# Shaping an antibody around a lysine on YciH

A lysine near the end of a helix, with an arginine beside it and glutamates nearby, marks this site on YciH, a stress response translation initiation inhibitor from Gammaproteobacteria. The binder is an antibody Fv. All structures and binding outcomes here come from computation, not measurement.

Target: MVRLHRETKGRGGKAVTLIRGLPLQGDELKSLAKALKQKCGVGGAVKDDAVEIQGDQRELLKAELEKRGFTVKIAGG

Starting antibody: VH: EVQLVQSGAEVKKPGASVKVSCKASGYIFKRAIIYWVRQAPGQGLEWIGEILPSLNKTNFNEKFKSRATLTVDTSTSTAYLELSSLRSEDTAVYYCARNSPFDYWGQGTLVTVSS VL: DIQMTQSPSSLSASVGDRVTITCKASQNVGIFVAWFQQKPGKAPKGLIYSTKKLQSGVPSRFSGSGSGTDFTLTISSLQPEDFATYYCQQFSVNTYTFGQGTKVEIK

A model of the two together, with the target as the first chain:
Amino acid sequence: MVRLHRETKGRGGKAVTLIRGLPLQGDELKSLAKALKQKCGVGGAVKDDAVEIQGDQRELLKAELEKRGFTVKIAGG
Amino acid sequence: EVQLVQSGAEVKKPGASVKVSCKASGYIFKRAIIYWVRQAPGQGLEWIGEILPSLNKTNFNEKFKSRATLTVDTSTSTAYLELSSLRSEDTAVYYCARNSPFDYWGQGTLVTVSS
Amino acid sequence: DIQMTQSPSSLSASVGDRVTITCKASQNVGIFVAWFQQKPGKAPKGLIYSTKKLQSGVPSRFSGSGSGTDFTLTISSLQPEDFATYYCQQFSVNTYTFGQGTKVEIK
Repeated sequence: MVRLHRETKGRGGKAVTLIRGLPLQGDELKSLAKALKQKCGVGGAVKDDAVEIQGDQRELLKAELEKRGFTVKIAGG
Repeated sequence: EVQLVQSGAEVKKPGASVKVSCKASGYIFKRAIIYWVRQAPGQGLEWIGEILPSLNKTNFNEKFKSRATLTVDTSTSTAYLELSSLRSEDTAVYYCARNSPFDYWGQGTLVTVSS
Repeated sequence: DIQMTQSPSSLSASVGDRVTITCKASQNVGIFVAWFQQKPGKAPKGLIYSTKKLQSGVPSRFSGSGSGTDFTLTISSLQPEDFATYYCQQFSVNTYTFGQGTKVEIK
């Protein structure tokens, strides 16, 4: 189960979207993160097993991840 | 259940524009990406672009970016592809599909470009 | 753009045969390859997404494998209704691209 989480704490009020529960690691996770950053047109990072995307991208990321066959839940929304 | 119904065949002259409609039913239109693909006679499939209706967020094949416009009308659950400056090589069947993932396709719209 | 090269371009096989179609990406696409079936005069039909996940209603004789640049669609026991053209597609980056297609003819 992939979860999308909006977070603003410690970021001057600017949102990020955290993607957790991805069943990917290593090069596959990095490849997905690159694709998602390109689709959103923003920056991001891979930290441990999570992907961080700048801004509140939950709606776009839900659609992009679902088209790739993931089951996605928006959390904290 | 889920249906995508496209507008009818069109015949156009070079330099004209065409607008193909894709009316969706049986699901929440705003939440799923609509995907556009074409197929020239006897040829393979070519991706044109996609749109997420809730955000009007588009993504295009660079080949079409200058001539293609993707829009939606959420009040009628309809997606549109407009292709301008038509050439004979734009003759193709144009398909819409729901990309979540690729699970429902329209019936196709033949666009013929001839002088 | 990422090129997707299918092989073979066509094949003939008997009912019951194991059929293998390959697709090679010009760059790493992770697992983000889909497979489509198309019969003459019909819209394409999704078979497999994200390399190996079967679309709803697709028979279990269809399977997919691969990662990175090399991908395979397998039909374990070819049936008469499997006569069609098959396309791979990468959907990992901005411009999605299809392979050229593989026509499967039943002997």

Antibody residues carry H: for the heavy chain or L: for the light, and unprefixed residues belong to the target. Numbering is sequential along each chain. The lysine is Lys67, and the starting antibody serves as the current lead until a design improves on it.

## 1. What happens when hydrogen-bonding side chains are exchanged?

The design is H:p.Ser54Arg + H:p.Ser100Thr + L:p.Phe91Met + L:p.Tyr96Phe. H:Ser54 hydrogen-bonds to Glu59, and H:Ser100 grazes Glu66. In CDR-L3, L:Phe91 rests on Arg68, while L:Tyr96 hydrogen-bonds to Lys39 and Lys67.

Prediction: binding is weaker. H:Arg54 gains a salt bridge to Glu59, but L:Met91 keeps only a backbone hydrogen bond to Arg68, and L:Phe96 has no hydroxyl to offer the lysines. Those losses may outweigh the gain.

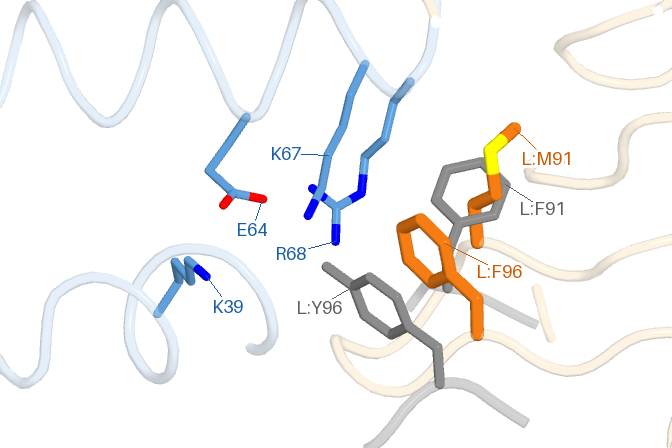
L:p.Tyr96Phe and L:p.Phe91Met near Lys39, Glu64, Lys67 and Arg68, with old side chains gray, new ones orange and target residues blue. Only one of the repeated predictions is pictured each time, with dashes for its possible hydrogen bonds; the discussion ignores those that don't recur across predictions.

## 2. Does side-chain branching matter in CDR-H1?

H:p.Ile33Leu replaces a residue lying against Ala63 and Lys67.

Prediction: binding is essentially unchanged, and the current lead stays. Leucine touches the same residues, suggesting that either hydrophobic shape fits.

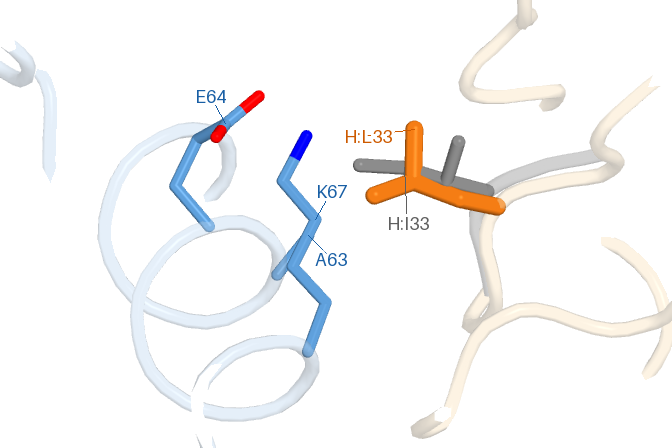
H:p.Ile33Leu beside Ala63, Glu64 and Lys67.

## 3. Can aromatic bulk move from the light chain to CDR-H3?

This design combines H:p.Ser100Tyr + H:p.Pro101Trp + L:p.Tyr49Asn + L:p.Phe91Glu. H:Ser100 skims Glu66 and H:Pro101 sits against Lys67. Framework residue L:Tyr49 covers Arg68 and Gly69, and L:Phe91 also meets Arg68.

Prediction: binding is much weaker, with no reliable placement of the antibody. Crowding near Lys67 and the loss of rings around Arg68 are possible causes.

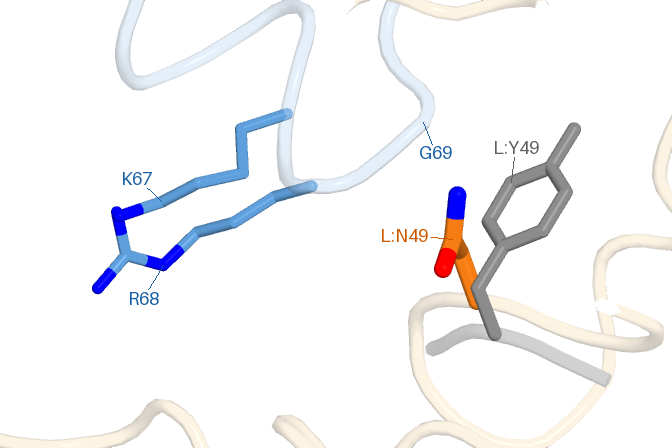
L:p.Tyr49Asn near Lys67, Arg68 and Gly69.

## 4. How does the Leu60 patch respond to new neighbours?

The substitutions are H:p.Ile33Thr + H:p.Leu52Glu + H:p.Leu55Ile + H:p.Lys57Pro. H:Ile33 contacts Ala63 and Lys67, while H:Leu52, H:Leu55 and H:Lys57 of CDR-H2 gather around Leu60.

Prediction: the set greatly weakens binding and leaves the pose uncertain. Glutamate plausibly suits this nonpolar patch poorly, and proline could distort the loop, but neither is tested alone.

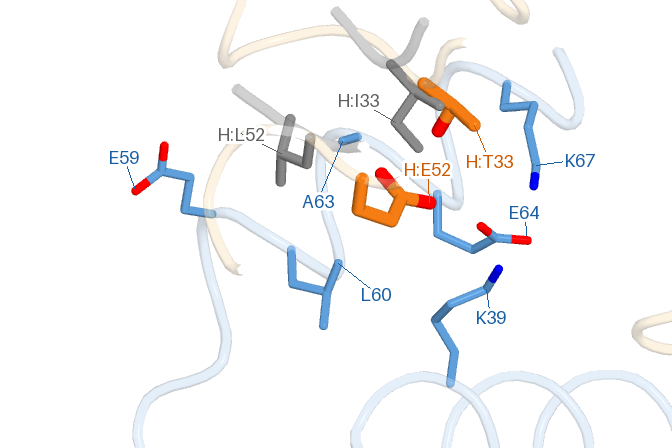
H:p.Leu52Glu and H:p.Ile33Thr with Lys39, Glu59, Leu60, Ala63, Glu64 and Lys67.

## 5. What follows from more rings and a relocated acid?

Here the design is H:p.Glu50Tyr + H:p.Ser54Tyr + H:p.Pro101Asp + L:p.Phe91Trp. H:Glu50 forms salt bridges with Lys39 and Lys67, despite sitting near Glu64. H:Ser54 bonds to Glu59, H:Pro101 touches Lys67, and L:Phe91 lies on Arg68.

Prediction: binding is far weaker. No dependable complex emerges, perhaps because the lysines lose their acidic partner just as larger rings demand room.

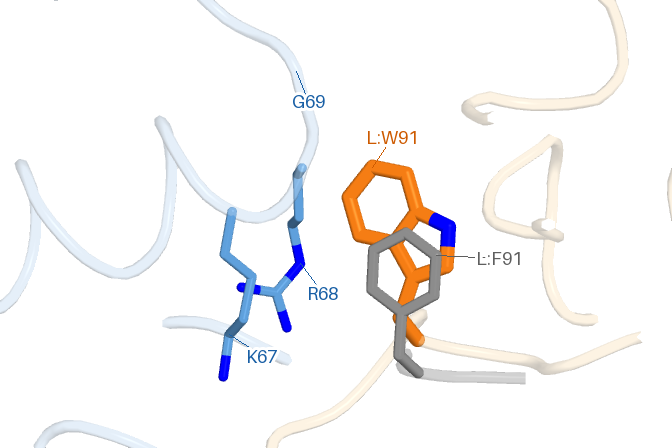
L:p.Phe91Trp, laid onto the earlier design's pose, near Lys67, Arg68 and Gly69.

## 6. Can polar side chains stand in for nonpolar ones?

The design is H:p.Ile33Glu + H:p.Ser54Gly + H:p.Pro101Arg + L:p.Phe91Gln. H:Ile33 and H:Pro101 both touch Lys67, H:Ser54 bonds to Glu59, and L:Phe91 contacts Arg68.

Prediction: binding stays about the same, so nothing carries forward. H:Glu33 pairs with Lys39 and Lys67 but also approaches the like-charged Glu64. The other new residues make little or no contact, and L:Tyr96 lets go of Lys39. Gains and losses seem to cancel.

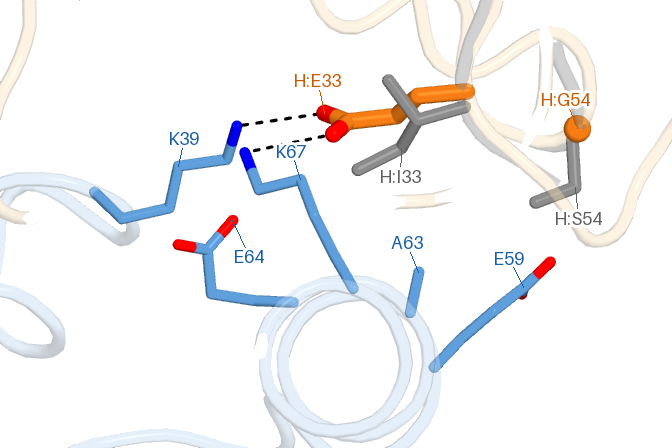
H:p.Ile33Glu and H:p.Ser54Gly with Lys39, Glu59, Ala63, Glu64 and Lys67.

## 7. What does resizing side chains across both chains do?

This design brings together H:p.Leu52Phe + H:p.Ser100Gly + L:p.Phe32Tyr + L:p.Ser92Leu. H:Leu52 covers Leu60 and Ala63, and L:Phe32 meets Leu32 and Arg68. H:Ser100 only brushes Glu66, as L:Ser92 does Ala35 and Arg68.

Prediction: binding is stronger, and all four substitutions enter the current lead. H:Phe52 extends to Glu59, L:Leu92 settles on Ala35, and L:Tyr32 keeps Arg68, while H:Gly100 remains peripheral. L:Asn94 gains a hydrogen bond to Lys39, though H:Leu55 loosens its hold. Fuller packing may explain the gain, but no single substitution can be credited.

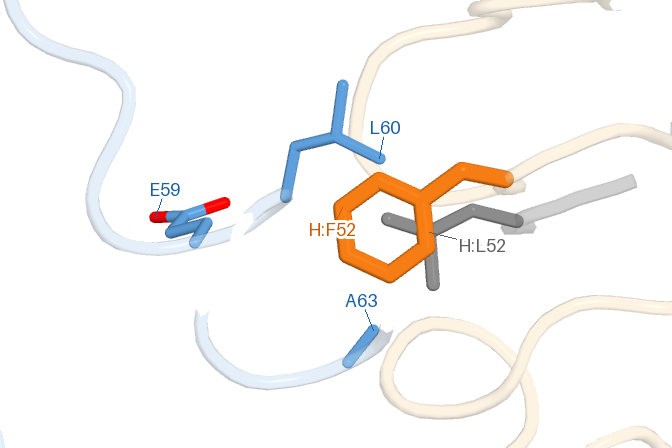
H:p.Leu52Phe against Glu59, Leu60 and Ala63.

## 8. How do the lysines respond to an aspartate?

L:p.Tyr96Asp replaces the tyrosine that lies against Lys39 and hydrogen-bonds to it and Lys67.

Prediction: binding weakens sharply. L:Asp96 finds no lasting contact, and L:Tyr49 loses Arg68. In these surroundings, the shorter side chain apparently gives up the tyrosine's interactions without reaching either lysine.

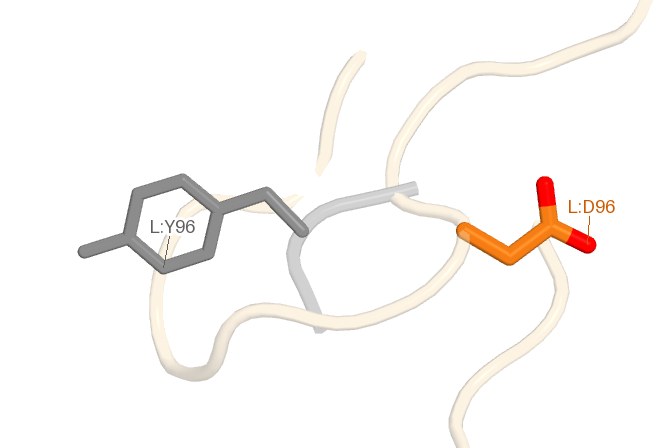
L:p.Tyr96Asp, with the old binder laid onto the new pose and no target residue close enough to draw.

## 9. Does side-chain branching matter in CDR-H2?

H:p.Leu55Ile alters a residue that now only skims Glu59 and Leu60.

Prediction: the substitution strengthens binding and joins the current lead. H:Ile55 nestles against Leu60, probably because branching nearer the backbone puts its bulk in a better place. The same substitution appears in design 4, where its companions may mask any benefit.

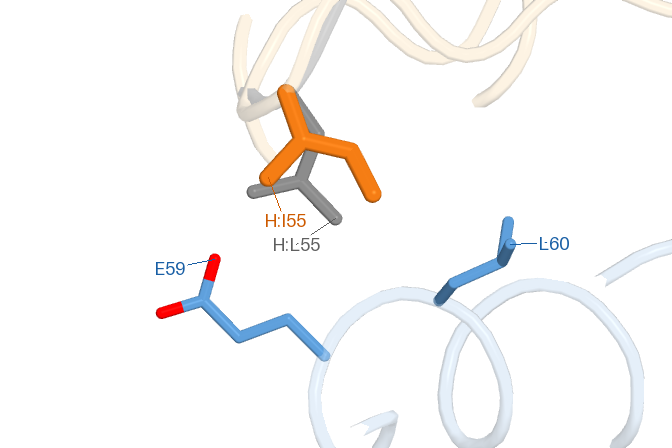
H:p.Leu55Ile beside Glu59 and Leu60.

## 10. What does a lightly touching valine contribute?

L:p.Val93Ser changes a CDR-L3 residue in marginal contact with Gln38.

Prediction: binding is much weaker. L:Ser93 has no stable contact, neighbouring L:Asn94 loses its hydrogen bonds to Gln38 and Lys39, and H:Ile55 leaves Leu60. The valine's own contact hardly explains this, so it may help hold the loop in shape.

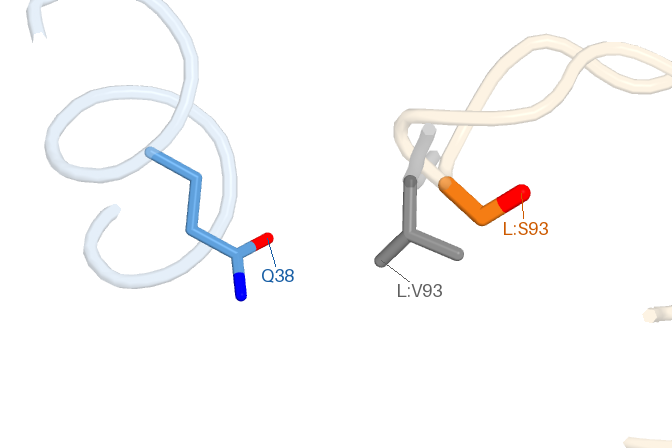
L:p.Val93Ser near Gln38.

## 11. Can the surroundings of Lys39 be rebuilt?

The design is H:p.Tyr35Arg + H:p.Glu50Tyr + L:p.Leu92Ile + L:p.Asn94Gln. H:Tyr35 has no regular target contact, H:Glu50 pairs with both lysines, L:Leu92 now rests on Ser31, and L:Asn94 bonds to Gln38 and Lys39.

Prediction: binding falls steeply, and the pose cannot be trusted. Removing an acid while adding an arginine may make the antibody less welcoming to the lysines.

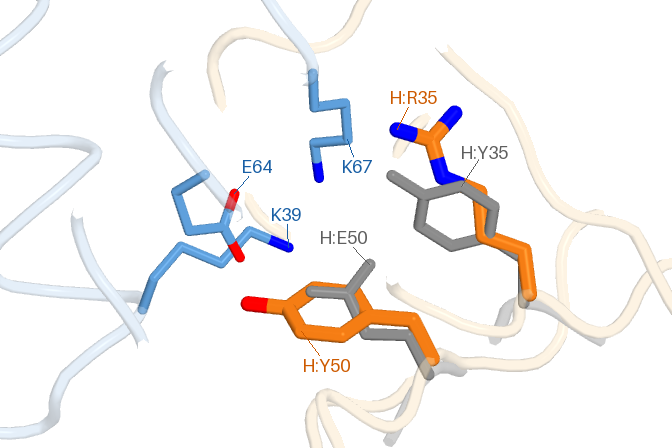
H:p.Glu50Tyr and H:p.Tyr35Arg, laid onto the earlier design's pose, near Lys39, Glu64 and Lys67.

## 12. How do larger residues fare beside Lys67 and Arg68?

This design joins H:p.Asn99Arg + L:p.Tyr49Trp + L:p.Leu92Ile + L:p.Val93Thr. H:Asn99 grazes Lys67, L:Tyr49 covers Arg68 and Gly69, L:Leu92 meets Ser31, and L:Val93 brushes Gln38.

Prediction: binding is far weaker, with no convincing bound arrangement. Positive charge near Lys67, extra bulk and another change to L:Val93 could each contribute.

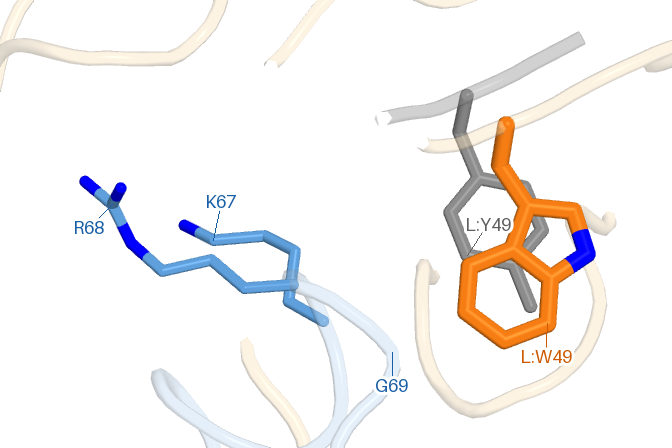
L:p.Tyr49Trp near Lys67, Arg68 and Gly69.

## 13. What if rings and charges are redistributed?

The substitutions are H:p.Glu50Tyr + H:p.Phe52Thr + H:p.Pro101Glu + L:p.Leu92Phe. H:Glu50 pairs with the lysines, H:Phe52 spans Glu59, Leu60 and Ala63, H:Pro101 skims Glu66 and Lys67, and L:Leu92 touches Ser31.

Prediction: this combination weakens binding greatly, and the antibody shifts. H:Tyr50 and H:Thr52 contact Lys39, and L:Phe92 adds a backbone bond to Arg68. However, the salt bridges from H:50 vanish and H:Glu101 lands beside the like-charged Glu66, both likely costs.

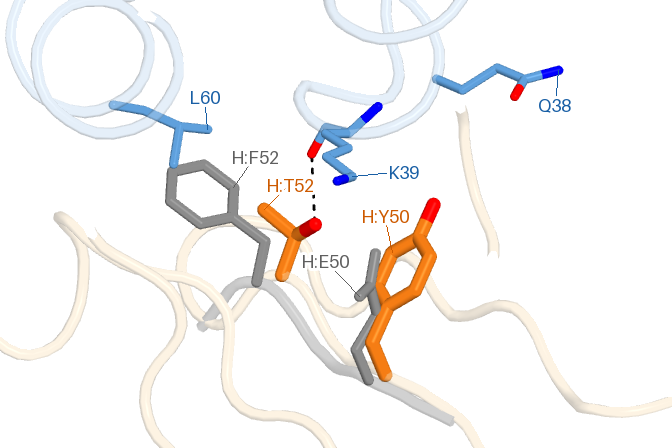
H:p.Phe52Thr and H:p.Glu50Tyr, with the old binder laid onto the new pose, near Gln38, Lys39 and Leu60.

## 14. What do new charges and leucines do together?

The design is H:p.Ile33Leu + H:p.Ser54Lys + L:p.Phe91Leu + L:p.Tyr96Asp. H:Ile33 now contacts Ala63 and Glu64, H:Ser54 bonds to Glu59, L:Phe91 lies on Arg68, and L:Tyr96 bonds to both lysines.

Prediction: binding is stronger, making this the current lead. H:Leu33 keeps the same partners, H:Lys54 forms a salt bridge with Glu59, and L:Leu91 rests on Lys67 while retaining the backbone bond to Arg68. L:Asp96 now makes salt bridges with Lys39 and Lys67, although L:Asn94 loses Gln38.

The contrast with design 8 shows how much context matters. The smaller residue at L:91 may let the aspartate approach the lysines, but no variant isolates that effect.

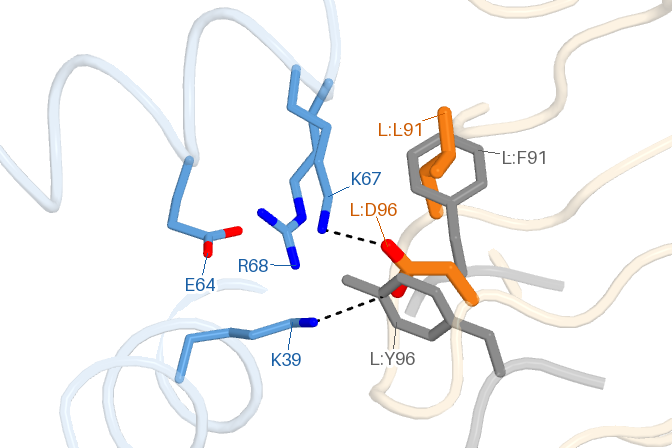
L:p.Tyr96Asp and L:p.Phe91Leu with Lys39, Glu64, Lys67 and Arg68.

## 15. How does CDR-L3 take a proline?

L:p.Thr95Pro changes a residue with no persistent target contact.

Prediction: binding is about level, and the substitution is not kept. Proline also stays clear of the target, and the loop appears to tolerate it.

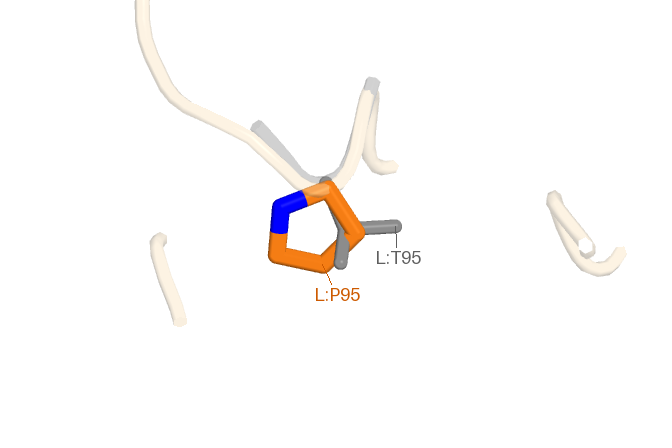
L:p.Thr95Pro, with no target residue close enough to draw.

## The resulting antibody

Design 14 is the best overall, with a confidently modelled interface and far stronger predicted binding than the start. It carries the substitutions from designs 7, 9 and 14.

Final antibody: VH: EVQLVQSGAEVKKPGASVKVSCKASGYIFKRALIYWVRQAPGQGLEWIGEIFPKINKTNFNEKFKSRATLTVDTSTSTAYLELSSLRSEDTAVYYCARNGPFDYWGQGTLVTVSS VL: DIQMTQSPSSLSASVGDRVTITCKASQNVGIYVAWFQQKPGKAPKGLIYSTKKLQSGVPSRFSGSGSGTDFTLTISSLQPEDFATYYCQQLLVNTDTFGQGTKVEIK

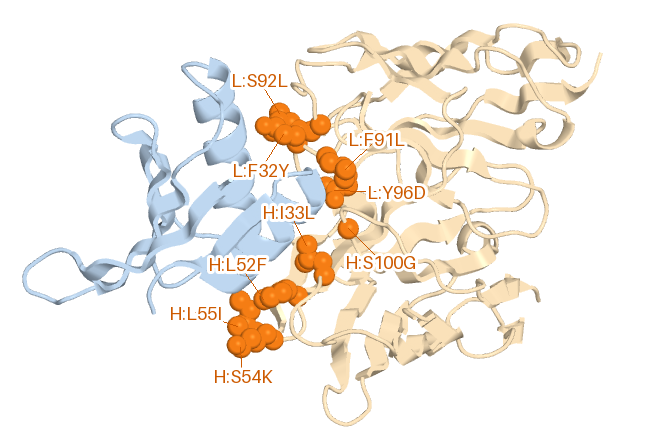
The whole final complex, with the target pale blue, the binder pale orange and side chains that differ from the start as orange spheres.

## What YciH asks of a binder

The predictions favor acidic and polar partners for Lys39 and Lys67, supplied by H:Glu50, L:Asn94 and L:Asp96. The aspartate is favored only in combination; on its own it fares much worse than tyrosine.

Around Leu60 and Ala63, they favor hydrophobic side chains: H:Phe52, H:Ile55, and leucine or isoleucine at H:33. Nearby Glu59 pairs with H:Lys54 and H:Arg31. At the Arg68 end, the preferred arrangement has tyrosines at L:32 and L:49, with leucines at L:91 and L:92 whose backbones hydrogen-bond to the arginine.

The clearest substitution to avoid is serine for L:Val93, despite that residue's slight contact. Tyrosine at H:50, small or polar residues at H:52, and large rings in CDR-H3 also accompany much weaker predicted binding, though always alongside other changes.